Minibinder design against an Escherichia coli AMP-binding protein

The binder covers a patch of the E. coli AMP-binding protein made up of a short strand, the loops around it and parts of two helices. The binder itself is an 84-residue miniprotein with an N-terminal strand and three helices. All structures and binding outcomes here come from computation, not measurement.

Target sequence: MQHEYALDAQDVVLQKTPCSFDVSVWEFFWPLMVGARLVMAPPEAHRDPQQLQQLIAQHRITTMHFVPSMLAAFVAALDDDAAVANCAALRQVFCSGEALSCELASRYQALVTAPLHN

Starting binder sequence: SPNVVLYPGQRRFFIEEMLRIERMIVRMLRRGGGDQGILRELMRQVRRLMRELENPNLSEEELQRLVNRVLRVMLKVAEQYRRQ

Predicted structure:
């Protein structure tokens, strides 16, 4: 986990606004405060893959976190070349909180070059 | 460019997070977990941040600085939570 949080000042992290932050999510924020940028998504953006694509393109998001069920929805919405191109700034994606199937990981890797970290 | 980019209305989100954190600190104080002096200081900081966040005339720069302080308090509360 800690090796996967090796962020630097060029990173732009999208924090989808959940109903609440839990304690483990709070520790994710510390590296961001030392130089990276944090983009706080509008309410309900975590449920809107097209809005997520727009935010990634607009803010050049490099880093995101998903639970597997939300990752599945995001990957399903990468349904044309423009959708994939909107995500070109991604450098790393984290997935946790649920079991990540090999099928979902393979679908992600077929469309997105950024490594998926579990 | 700013370290934190916010949408309109996120001020209320952080106020609500501070209320949740206040309740967490109260629970930790009642259980005797963590460092009681640190927890009382964190409670004071949480209440101060809520008052500052309620200012409707905050500039974008001021709001970003407040949010950075909120994130630091959240981390310190997490450290105390793990120590109980």

Each candidate adds a few binder mutations to the current lead, the best design so far.

The first candidate changes Gln10 to Trp and Met24 to Gly in helix 1, and Asn68 to Tyr in helix 3. The starting design has no reliable placement on the target, so their earlier contacts are unknown. The mutations are predicted to benefit binding, and the candidate becomes the current lead. Trp10 lies against target Pro18, Phe28, Met40 and Ala41 and hydrogen bonds to the backbone of the last two. Tyr68 meets target Leu32, while Gly24 makes no lasting contact. The aromatic rings plausibly anchor the binder, though no mutation is tested alone.

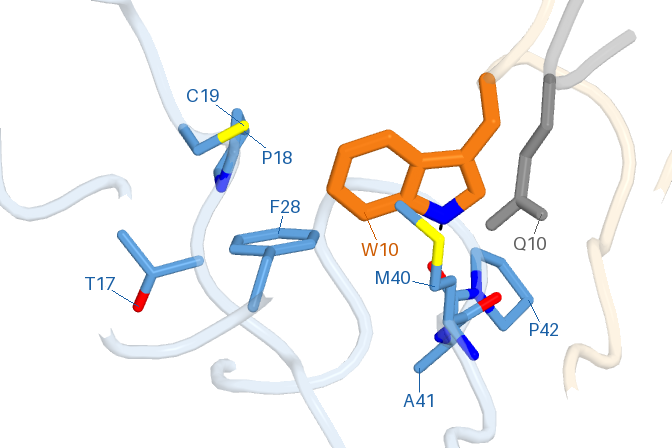
Gln10 to Trp near target Pro18, Phe28, Met40 and Ala41, with the old side chain gray, the new one orange and target residues blue. Throughout, dashed lines are the polar contacts of just the one model drawn; a bond that most other predictions lack is treated as absent in the text.

The next candidate takes Leu6 to Phe, Phe14 to Tyr and Leu75 to Arg. Leu6 and Phe14 both rest on target Met40, and Leu75 on target Val25, Trp26 and Phe29. Its predicted binding falls far below the current lead's. No dependable pose remains. A charge at 75 and a hydroxyl at 14 would both face nonpolar surface, so either could be responsible.

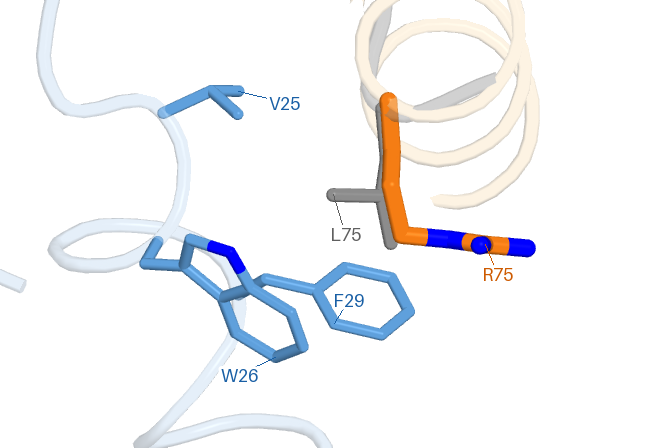
Leu75 to Arg beside target Val25, Trp26 and Phe29, with the variant laid onto the earlier design's pose.

Asn3 to Asp is paired with Leu6 to Trp. Asn3 shares a backbone hydrogen bond with target Leu38, and Leu6 touches target Met40. In silico, the pair should lower affinity. The model cannot place this binder with confidence. Aspartate keeps the same backbone atoms, so its charge or the bulk of tryptophan may be what disturbs the strand.

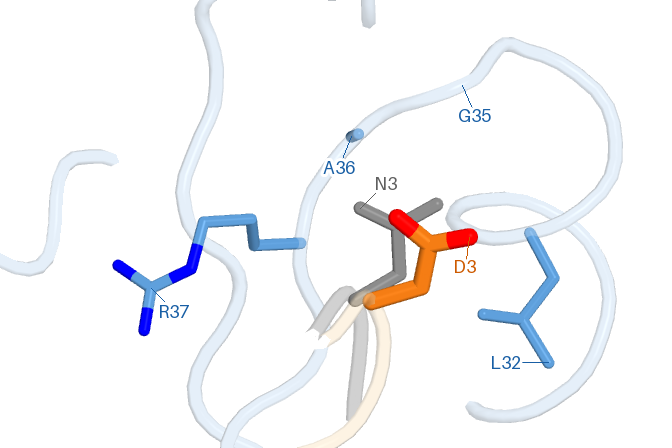
Asn3 to Asp near target Leu32, Gly35, Ala36 and Arg37.

Three hydrophobic swaps follow: Val4 to Ile, Leu71 to Phe and Leu75 to Met. Val4 contacts target Leu32, Leu71 contacts target Phe28 and Phe29, and Leu75 covers target Val25, Trp26 and Phe29. This candidate is the stronger predicted binder and becomes the current lead. Phe71 keeps both old partners and adds target Val25, Leu32, Leu38 and Met40. Ile4 stays on target Leu32, Met75 gives up target Phe29, and binder Glu17 gains a hydrogen bond to the backbone of target Phe21. The ring at 71 probably fills the space between the target's helix and strand better than leucine, although the three effects cannot be separated.

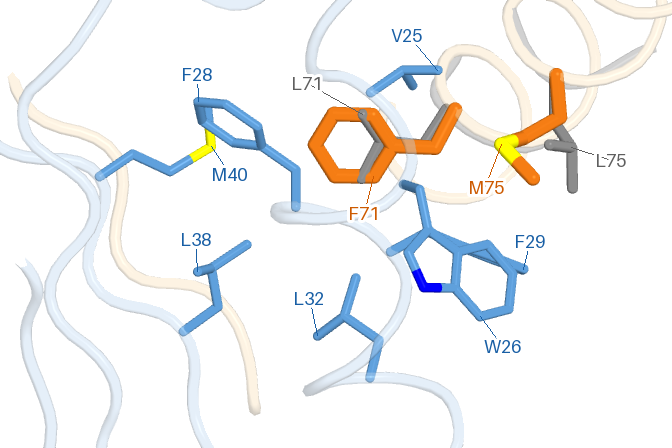
Leu71 to Phe and Leu75 to Met among target Val25, Trp26, Phe28, Phe29, Leu32, Leu38 and Met40.

Another candidate changes Tyr7 to His, Glu17 to Met and Arg72 to Met. Tyr7 pairs through its backbone with target Met40, touches target Ala41, Pro42, Leu55 and His59, and hydrogen bonds to that histidine. Glu17 bonds to the backbone of target Phe21, and Arg72 leans on target Phe29. Predicted binding after these mutations is reduced. The binder shifts, leaving His7 with only target Pro42, Met17 on target Phe29 and Met72 without a regular partner. Binder Phe71 loses target Val25, Phe28 and Leu38. Histidine may be too short to stand in for tyrosine, and the poorer packing at 71 likely adds to the cost.

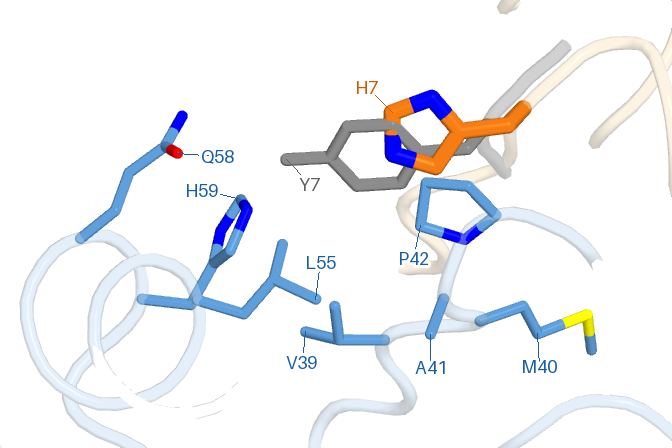
Tyr7 to His near target Ala41, Pro42, Leu55 and His59.

Val5 to Leu comes with Glu17 to Pro and Phe71 to Thr. Val5 makes backbone hydrogen bonds with target Leu38 and Met40 and touches target Val39 and His59. Glu17 bonds to target Phe21, and Phe71 fills the hydrophobic center of the site. The model estimates that binding is greatly diminished. It finds no convincing pose. Proline tends to break helices, threonine is much smaller than phenylalanine, and leucine favors strands less than valine, so all three are suspects.

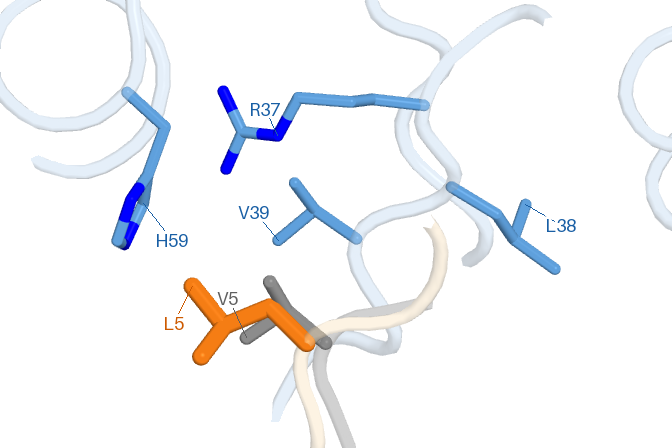
Val5 to Leu beside target Arg37, Leu38, Val39 and His59.

In and beside the strand, a candidate takes Asn3 to Leu, Leu6 to Phe and Tyr7 to Thr. These residues engage target Leu38, Met40 and the Pro42 and His59 area, respectively. The set is predicted to be very harmful to binding. The binder's position becomes uncertain. Threonine probably cannot span the distance to target Leu55 and His59 as tyrosine does, though the other mutations may contribute.

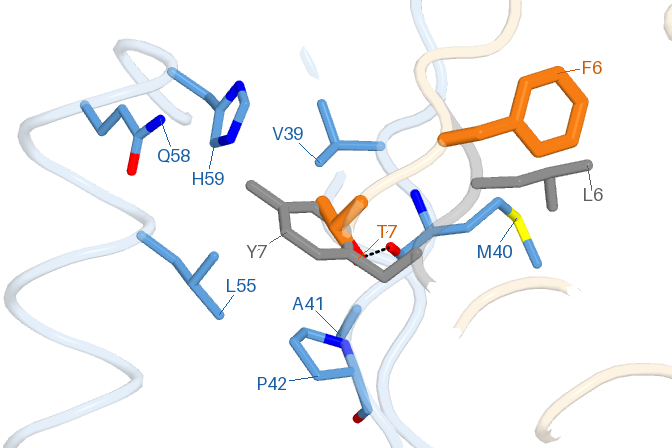
Tyr7 to Thr and Leu6 to Phe near target Met40, Pro42, Leu55 and His59.

The following candidate changes Ile4 to Ser, Val5 to Tyr and Glu17 to Tyr. Ile4 sits on target Leu32, Val5 pairs with the target strand, and Glu17 bonds to target Phe21. Its modelled binding badly underperforms the current lead. No trustworthy complex emerges. Serine would leave target Leu32 less covered, and tyrosine at 5 may crowd the paired strands.

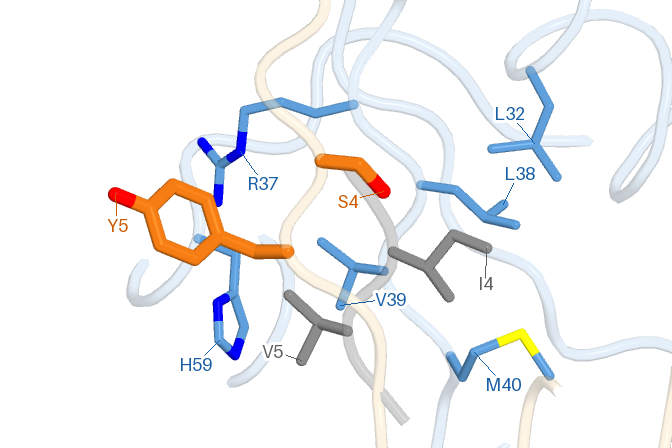
Val5 to Tyr and Ile4 to Ser near target Leu32, Arg37, Val39 and His59.

Phe14 to Tyr is now combined with Met75 to Leu. Phe14 touches target Met40, and Met75 touches target Val25 and Trp26. In silico, these mutations should lower affinity sharply. The binder has no settled placement. Because an earlier lead docks with leucine at 75, suspicion falls mainly on Tyr14, whose hydroxyl may be hard to bury near target Met40.

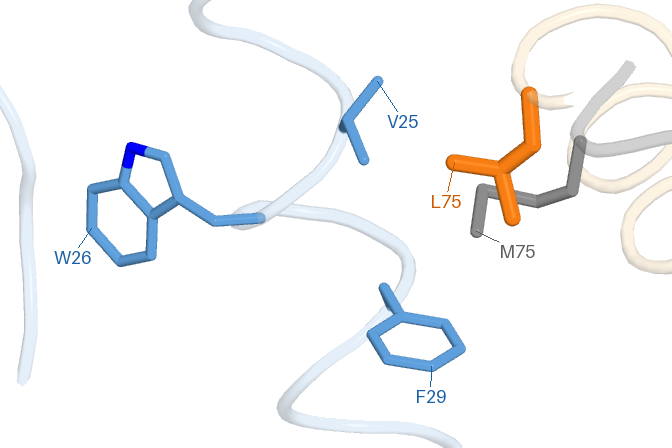
Met75 to Leu beside target Val25, Trp26 and Phe29.

Next, Ile4 to Thr accompanies Tyr7 to His. Ile4 contacts target Leu32, while Tyr7 extends across target Pro42 to Leu55 and His59. Built from the current lead, this is a much weaker predicted binder. It lacks a credible pose. The earlier His7 candidate still docks, which hints that a polar residue at 4 adds a penalty, although the two differ elsewhere as well.

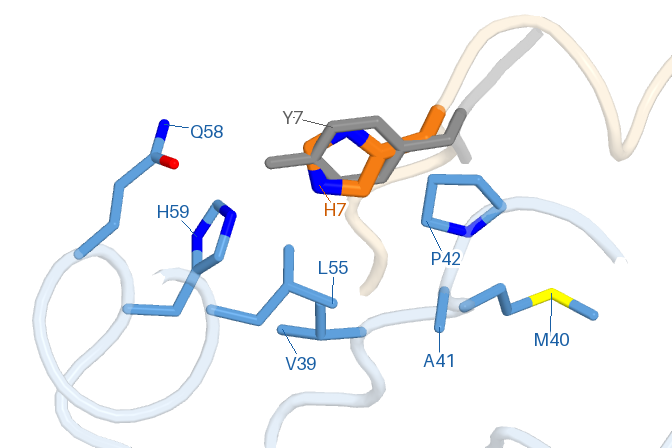
Tyr7 to His among target Met40, Pro42, Leu55, Gln58 and His59.

A further candidate takes Leu6 to Phe, Phe13 to Tyr and Phe71 to Leu. Leu6 rests on target Met40, Phe13 on target Pro18 and Cys19, and Phe71 on the hydrophobic center. Binding is predicted to be reduced. Phe6 and Tyr13 keep the old partners, and Tyr13 adds a hydrogen bond to the backbone of target Cys19. Leu71, however, retains only target Phe28, and binder Glu17 and Val77 lose their contacts with target Phe21. This supports the inference that position 71 benefits from a large ring.

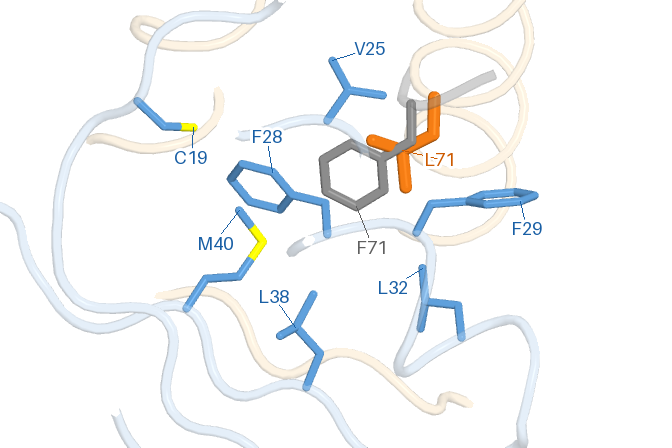
Phe71 to Leu among target Val25, Phe28, Phe29, Leu32, Leu38 and Met40.

Met50 to Arg in helix 2 is tried with Gln64 to Arg in helix 3. Neither original residue has a consistent contact with the target. The model estimates that the pair boosts binding, and the candidate becomes the current lead. The arginines do not engage the target either, though binder Val5 gains a contact with target Arg37 and Trp10 registers one with target Pro18. Any effect is presumably indirect, as the contacts offer no clear explanation.

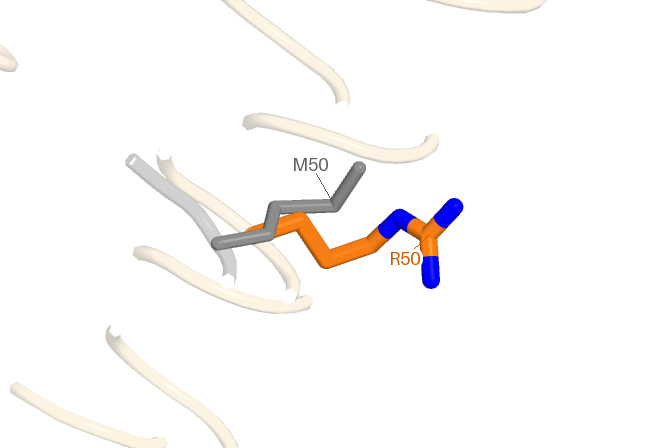
Met50 to Arg, with no target residue close enough to be drawn.

The next candidate changes Leu19 to Arg, Glu61 to Asp and Tyr81 to Arg. Only Tyr81 touches the target, at Phe21. The mutations are predicted to be beneficial, and all three carry into the current lead. Arg81 forms a salt bridge with target Asp22, while Arg19 and Asp61 stay clear of the interface. Binder Trp10 gains target Lys16 and Thr17, and Phe13 also reaches that threonine. Binder Ile21 and Val77 lose target Phe21, and Tyr7 loses its packing on target His59 but keeps the hydrogen bond. The new charge pair is the most direct explanation, though it is not isolated.

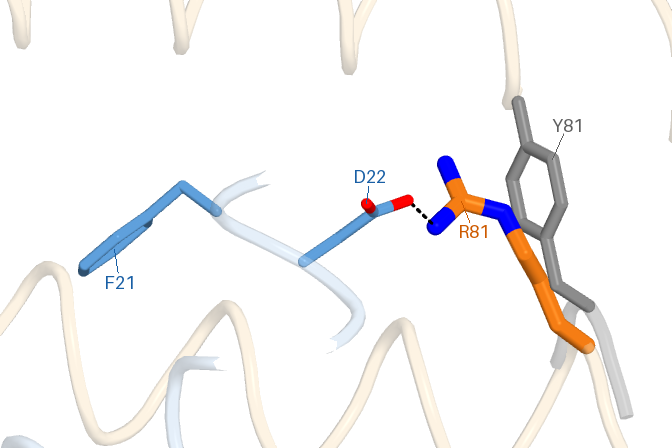
Tyr81 to Arg beside target Phe21 and Asp22.

Tyr7 to Phe, Trp10 to Arg and Ala78 to Ser are tried together. Tyr7 hydrogen bonds to target His59. Trp10 lies against target Lys16, Thr17, Pro18, Phe28 and Met40 and bonds to the backbone of target Met40 and Ala41, while Ala78 has no regular partner. The candidate's predicted binding trails the current lead's. Phe7 lies along target Met40 to Pro43, without Leu55 or the His59 bond. Arg10 and Ser78 hold no persistent contacts, and binder residues 4 to 6 each lose one. Removing both the indole and the tyrosine hydroxyl likely loosens this side of the interface.

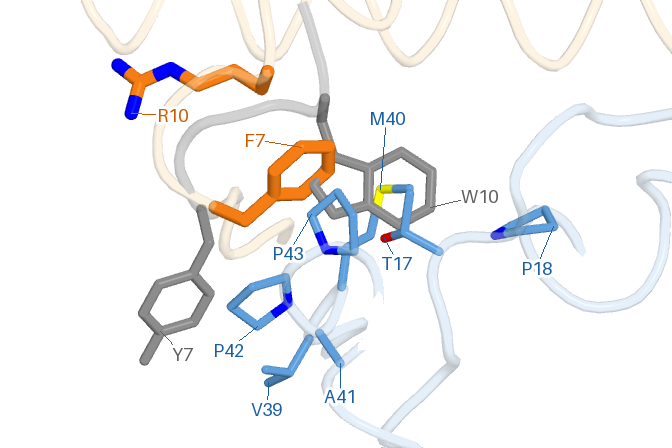
Tyr7 to Phe and Trp10 to Arg near target Thr17, Pro18, Met40, Ala41, Pro42 and Pro43.

Another candidate takes Leu6 to Phe, Met75 to Ile and Ala78 to Arg. Leu6 touches target Met40, Met75 touches target Val25 and Trp26, and Ala78 makes no sustained contact. In silico, the set should lower affinity substantially. Phe6 and Ile75 keep those partners, Ile75 adds target Phe29, and Arg78 only grazes target Asp22, Val23, Val25 and Trp26. Binder Asn3 and Val5 lose their packing on target Arg37, and Phe71 loses target Met40. Added bulk may unseat the binder a little, but the contacts do not account for so large a drop.

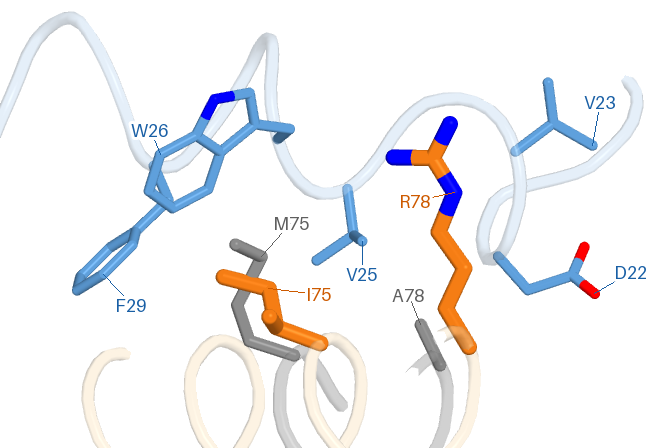
Met75 to Ile and Ala78 to Arg near target Asp22, Val25, Trp26 and Phe29.

Glu17 to Ile is paired with Arg81 to Lys. Glu17 rests on target Phe21 close to the like charge of target Asp22, with which Arg81 forms its salt bridge. Compared with the current lead, this is a far weaker predicted binder. Ile17 stays on target Phe21, but Lys81 has no stable partner. Binder Phe14 trades target Phe21 for Phe29, Glu16 and Arg20 move onto Phe21, and Asn3 and Val5 lose their packing on target Arg37. The lost salt bridge and the rearrangement apparently outweigh any relief from removing a repulsive charge.

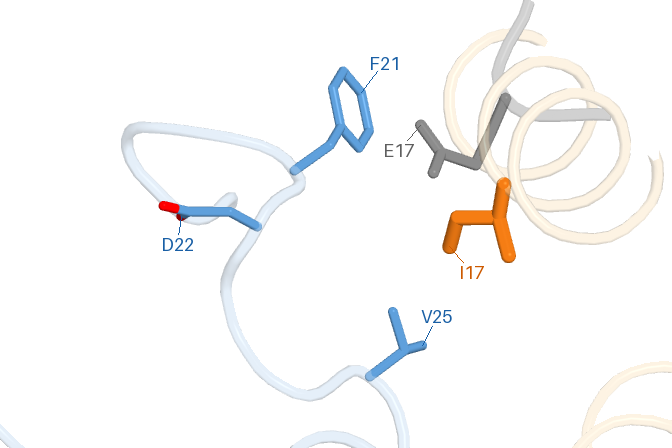
Glu17 to Ile beside target Phe21, Asp22 and Val25.

The best design overall is the lead that introduces Arg19, Asp61 and Arg81. It also carries Ile4, Trp10, Gly24, Arg50, Arg64, Tyr68, Phe71 and Met75. Its modelled interface is confident, and it is predicted to bind far better than the starting design.

Final binder sequence: SPNIVLYPGWRRFFIEEMRRIERGIVRMLRRGGGDQGILRELMRQVRRLRRELENPNLSEDELRRLVYRVFRVMMKVAEQRRRQ

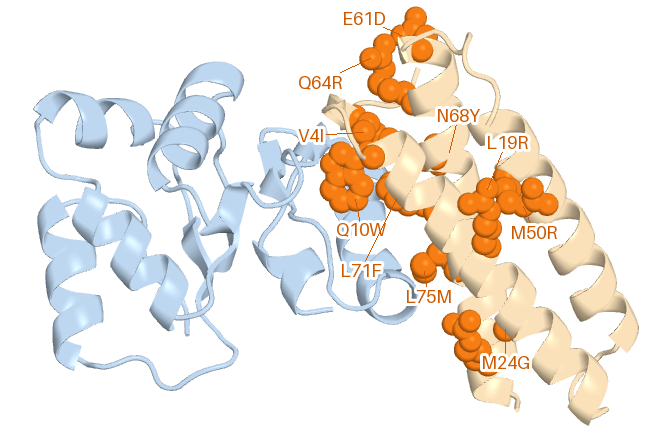
The whole final complex, with the target pale blue, the binder pale orange and side chains that differ from the start as orange spheres.

The predictions favor a binder that pairs its strand with the target's and covers the adjoining hydrophobic surface. Binder Asn3 and Val5 make the backbone bonds to target Leu38 and Met40, flanked by aliphatic Ile4 and Leu6. Position 7 suits a tyrosine that reaches target His59, and position 10 a tryptophan offering both packing and backbone hydrogen bonds. Phe71 occupies the center, with Phe13 and Phe14 near target Phe21. Tyr68, Arg72, Met74 and Met75 cover the target helix, and Arg20 and Arg81 answer the charge of target Asp22.

The predictions disfavor candidates with polar residues at 4, larger ones at 5 or 6, smaller ones at 7 or 71, tyrosine at 14, arginine at 10, 75 or 78, or lysine at 81. No candidate replacing Glu17 comes out ahead either. Every mutation is tested in combination, so these preferences are inferences about individual positions.